Q: The starting design is a 67-residue minibinder against a lipocalin-like domain-containing protein from Betaproteobacteria.

Target: MRLRRAAAGALLMLGSAFTQAGEPAPFTGTWSVSWCNKARPDQACGGFTVHLLQQGSRLCGAHSGATPNLSRLDEGGDQSIVGTVVADTAVLTIRSGRNDSVHLVTAHLQGGALDWQLTDTVLKSDTDTEVIPTREELTKAATAAPAQGFDDMQKACRAHWQTGR

Starting design: SREEILRKLIRELERIYEELAEEIEELGEKFPGDLERFRRELRDISERFKDKFEEAKRRAREELRAA

How does it sit?

A: Two helices lie across the target's strands. On helix 1, Y17, L20, A21 and I24 cover a patch around target V82, T93 and R95. On helix 2, F38 and L42 meet target V91, while K50 and F53 reach target V122. Residues are the binder's unless marked as the target's. Every structure and change in binding here is predicted, not measured.

Q: Is L20→V, on helix 1, bad news for binding?

A: Yes, the prediction is bad news, so L20 stays. Both side chains rest against target T93, but the shorter valine may fill that space less well.

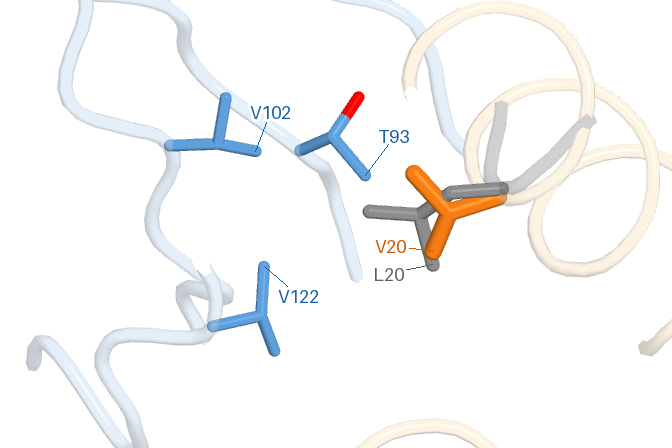
L20→V beside target T93, V102 and V122, with the old side chain gray, the new one orange and target residues blue. These views use one predicted model apiece and draw its polar contacts as dashes; the text counts only contacts that most of the models share.

Q: Should E22→D, on helix 1, go into the affinity-maturation round?

A: It is optional; predicted binding seems unaffected, and E22 stays. Glutamate only grazes target R165, so little is apparently lost when the shorter aspartate makes no lasting contact.

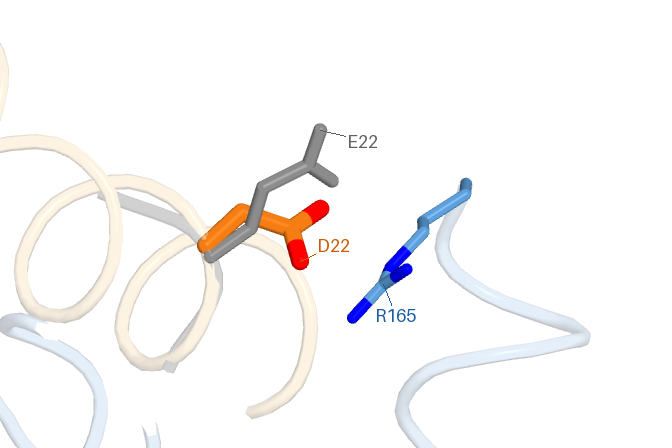
E22→D with target R165.

Q: Is L20→Y with F53→L, one on each helix, harmful or helpful?

A: Harmful, by prediction, and neither is kept. The binder sits differently: Y20 loses leucine's contact with target T93, and L53 merely brushes target L104, whereas phenylalanine lies against target V122 and L123. Either mutation could be responsible.

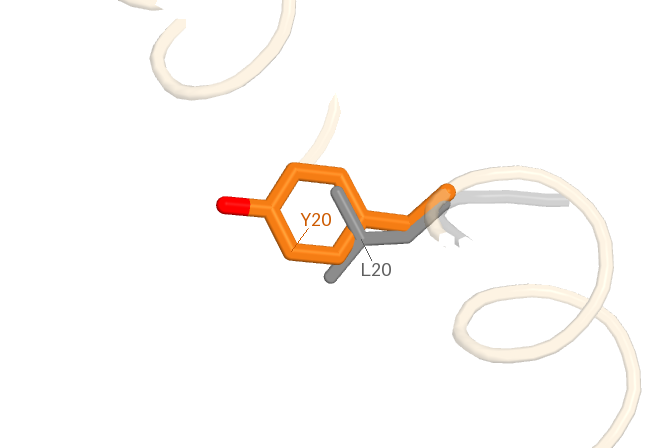
L20→Y, with the old binder laid onto the new pose.

Q: Relative to the running best, would E18→N on helix 1 with K50→R on helix 2 raise or lower binding?

A: Neither; binding is expected to stay about level, and the pair is left out. N18 gives up a salt bridge to target R165. R50, still positive, preserves the bridge to target D120 and the packing against target V122, while E47 no longer sits near the like charge of target D120. These changes may be minor or may cancel.

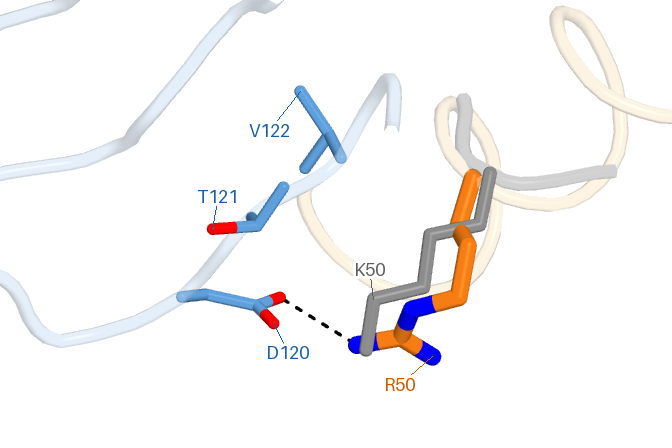
K50→R with target D120, T121 and V122.

Q: Is E14→Q, on helix 1, bad news?

A: No, it is predicted to be neither good nor bad, and is not adopted. A hydrogen bond replaces the salt bridge to target R95, suggesting that the negative charge is dispensable.

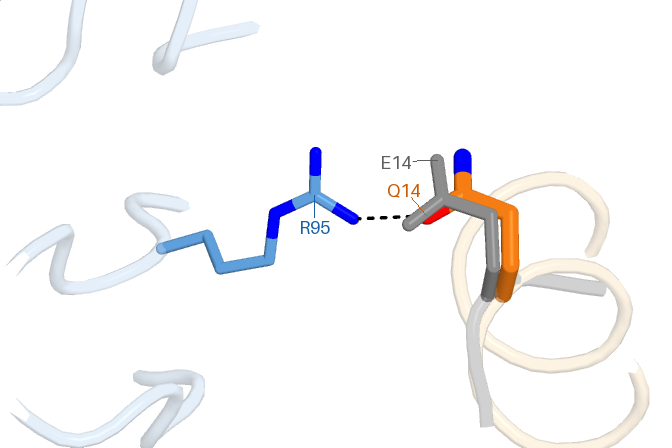
E14→Q with target R95.

Q: Does K57→L, on helix 2, belong in the maturation round?

A: It is optional; modelled binding hardly moves, so K57 remains. Lysine leans on target L123 and leucine scarcely reaches it, so that contact probably contributes little.

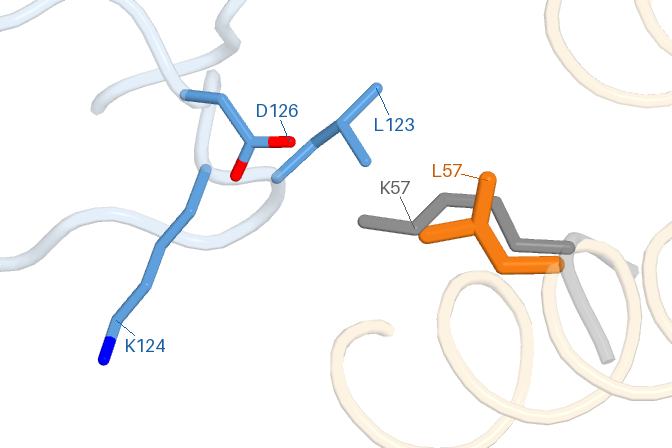
K57→L with target L123, K124 and D126.

Q: Are Y17→Q and G28→A, together on helix 1, harmful or helpful?

A: Very harmful, the prediction says, and both are dropped. Q17 keeps the hydrogen bond to the target's S80 backbone and adds one to target T93, but loses the ring's packing against target R95 and V102. A28, like glycine, only skims target T84 and V86. Elsewhere, E14, E18 and F53 gain contacts, while I24, E25 and F38 lose some. The missing ring is a plausible cause, though it is not tested alone.

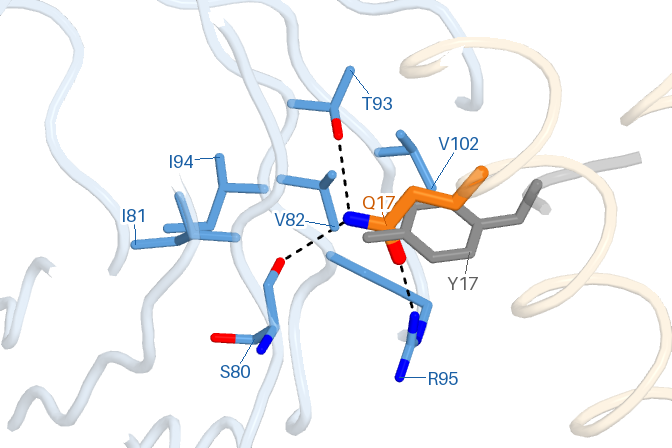
Y17→Q with target S80, T93, R95 and V102.

Q: Would L42→V, on helix 2, be expected to raise or lower binding?

A: Raise it, according to the prediction, and this becomes the running best. Both residues nestle against target V91, so the contacts do not explain the gain.

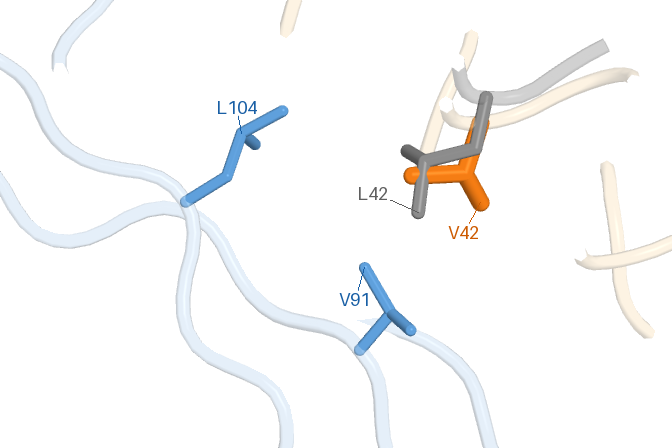
L42→V with target V91 and L104.

Q: Is L27→A on helix 1 with L35→R on helix 2 bad news?

A: Yes, very bad news for predicted binding, so both leucines stay. In the running best, L35 lies against target V86 and L27 brushes target T84. Neither replacement holds a contact, and the binder adopts another pose. Charged arginine may suit that nonpolar spot poorly, but the effects cannot be separated.

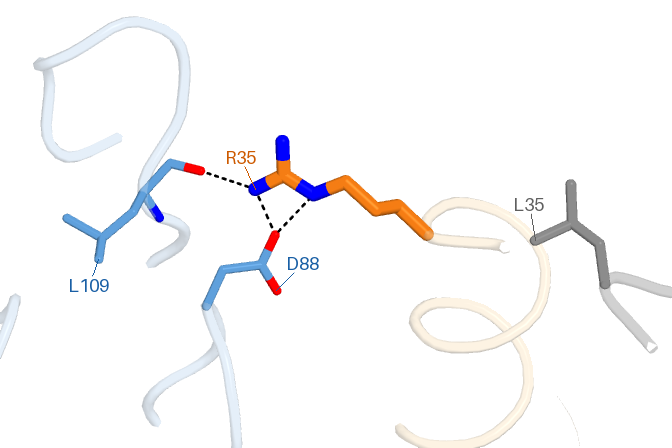
L35→R with target D88 and L109, the old binder laid onto the new pose.

Q: Should L20→S and L27→Y, both on helix 1, go into the round?

A: No; they severely undermine modelled binding and are discarded. S20 loses target T93, and Y27 loses the faint contact with target T84. The binder shifts, and I24 comes away from target G83, T93 and L104. Small, polar serine probably cannot replace leucine's packing, though tyrosine may share the blame.

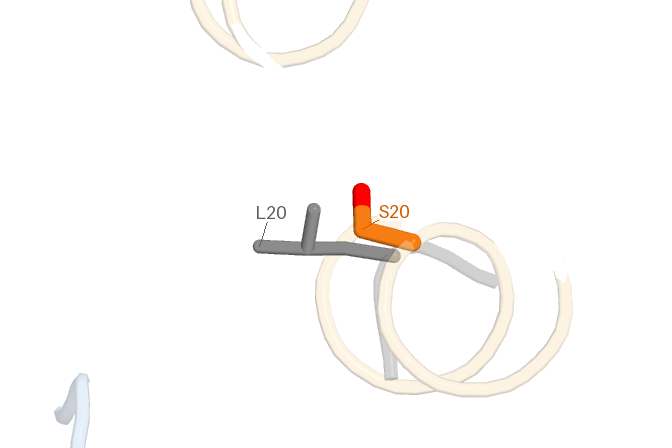
L20→S, with the old binder laid onto the new pose.

Q: Is I24→A on helix 1, with G33→P in the loop, harmful or helpful?

A: Strongly harmful, as computed, and neither is kept. I24 spans target G83, V91, T93 and L104, whereas A24 meets target V86 in a different pose. P33 loses glycine's slight contact with that valine. Lost nonpolar bulk, a stiffened loop or both could be the cause.

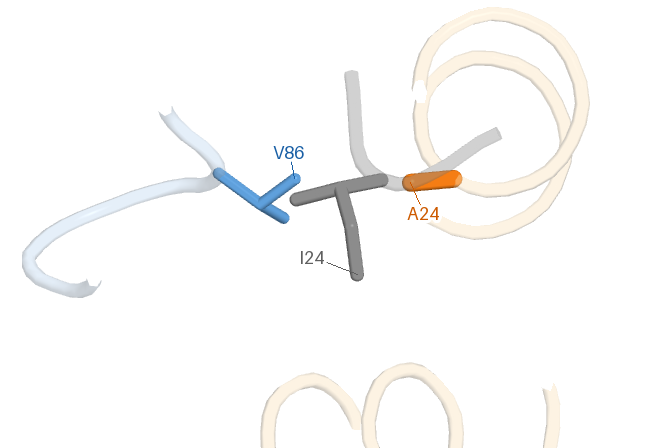
I24→A with target V86, the old binder laid onto the new pose.

Q: Would L20→E with F53→W raise or lower binding against the running best?

A: Lower it sharply, by prediction, so the pair is rejected. L20 normally covers target T93, and F53 covers target V122 and L123, but the variant cannot be placed reliably, so its contacts are unknown. A buried charge or an oversized ring might be at fault.

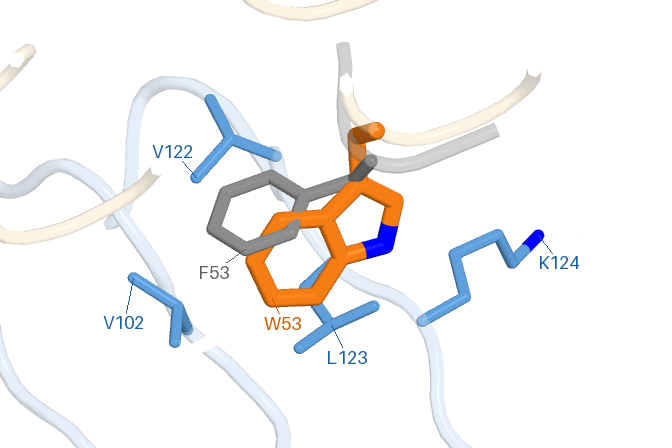
F53→W with target V102, V122, L123 and K124, the variant laid onto the earlier design's pose.

Q: Is E14→K on helix 1 with R39→M on helix 2 bad news?

A: No, it is good news for predicted binding, and both join V42 in the running best. M39 settles against target V91, where arginine has no stable contact. K14 trades the salt bridge with target R95 for neighbouring like charges. Meanwhile, L13 gains target L123 and Y17 hydrogen-bonds to target T93 and, once again, the target's S80 backbone; I24 loses target G83, and L35 loses target V86. Methionine's nonpolar packing may outweigh the repulsion, but neither mutation is isolated.

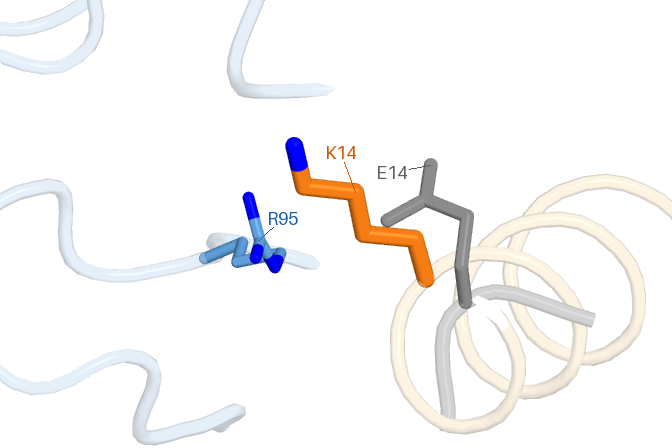
E14→K with target R95.

Q: Do L9→Y and I10→Q, early in helix 1, belong in the round?

A: Yes; they boost computed binding and enter the running best. Position 9 has no lasting target contact either way. I10 grazes target D100, and Q10 grazes target R95 as well. Glutamine may suit those charged neighbours, but such faint contacts leave the gain unexplained.

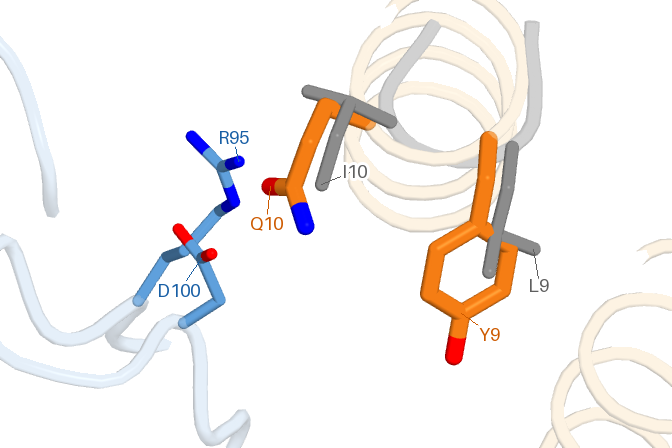
I10→Q and L9→Y with target R95 and D100.

Q: Are S46→A and E54→G, on helix 2, harmful or helpful?

A: Neither, going by the prediction, and they are not carried forward. A46 exchanges a hydrogen bond to target D120 for light contact with target L104, D120 and V122. Position 54 stays off the interface, while K57 gains a salt bridge to target D126, perhaps compensating.

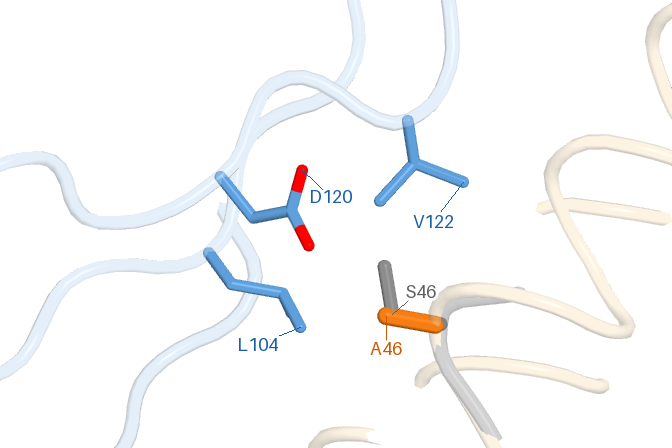
S46→A with target L104, D120 and V122.

Q: Would K14→W with E25→K, on helix 1, raise or lower binding?

A: They are expected to lower it, so the running best stands. W14 lies against target R95, as lysine does. E25 forms a salt bridge with target R58, rests on target V82 and hydrogen-bonds to target H160 and W161, whereas K25 only skims target R58 and G164. G28 also loses its backbone hydrogen bond to target T84, though L35 regains target V86. Charge reversal is the likelier cause, but tryptophan may contribute.

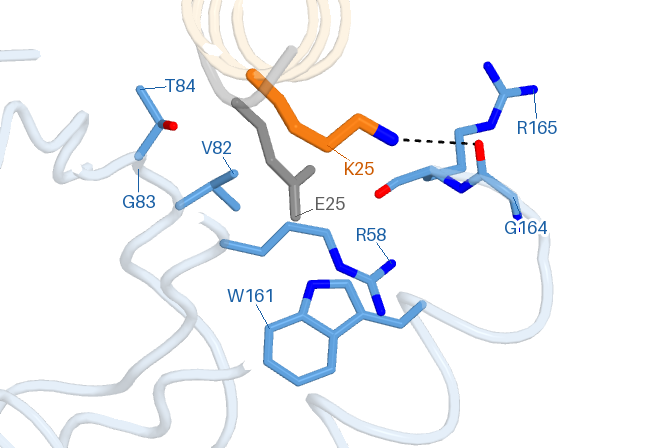
E25→K with target R58, V82, W161 and G164.

Q: Which design is best overall?

A: The one carrying L9→Y, I10→Q, E14→K, R39→M and L42→V. It is predicted to bind far better than the start, with a confidently modelled interface.

Final design: SREEILRKYQRELKRIYEELAEEIEELGEKFPGDLERFMREVRDISERFKDKFEEAKRRAREELRAA

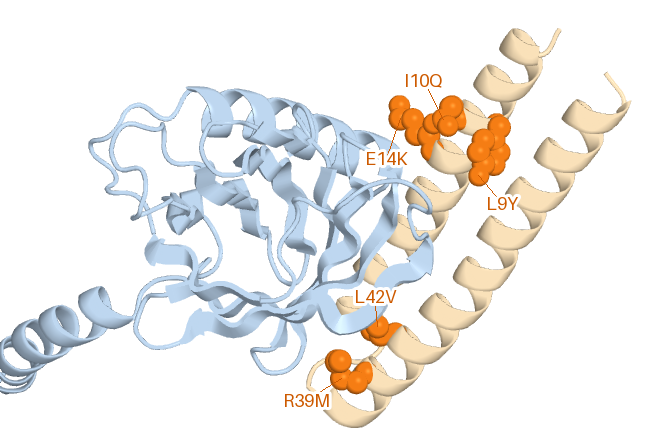
The whole final complex, with the target pale blue, the binder pale orange and side chains that differ from the start as orange spheres.

Q: What does this target want from a binder?

A: The predictions favor nonpolar cover for its strands. On helix 1, that means an aromatic Y17 over target R95 and V102, with bulky aliphatic L20 and I24 at target T93. On helix 2, it means F38, M39 and V42 around target V91, L35 near target V86 and T89, and F53 against target V122 and L123. Size preferences are local: leucine beats valine at 20, while valine beats leucine at 42.

Around that core, the favored design places acidic E25 by target R58, H160 and W161, and a positive residue at 50 by target D120. Positions 14, 18, 22, 46 and 57 appear more forgiving. The predictions discourage shrinking 20 or 24, removing the ring at 17, replacing F53, putting charge at 20 or 35, and reversing the charge at 25. Apart from L20→V, those warnings rest on paired mutations, so each remains an inference.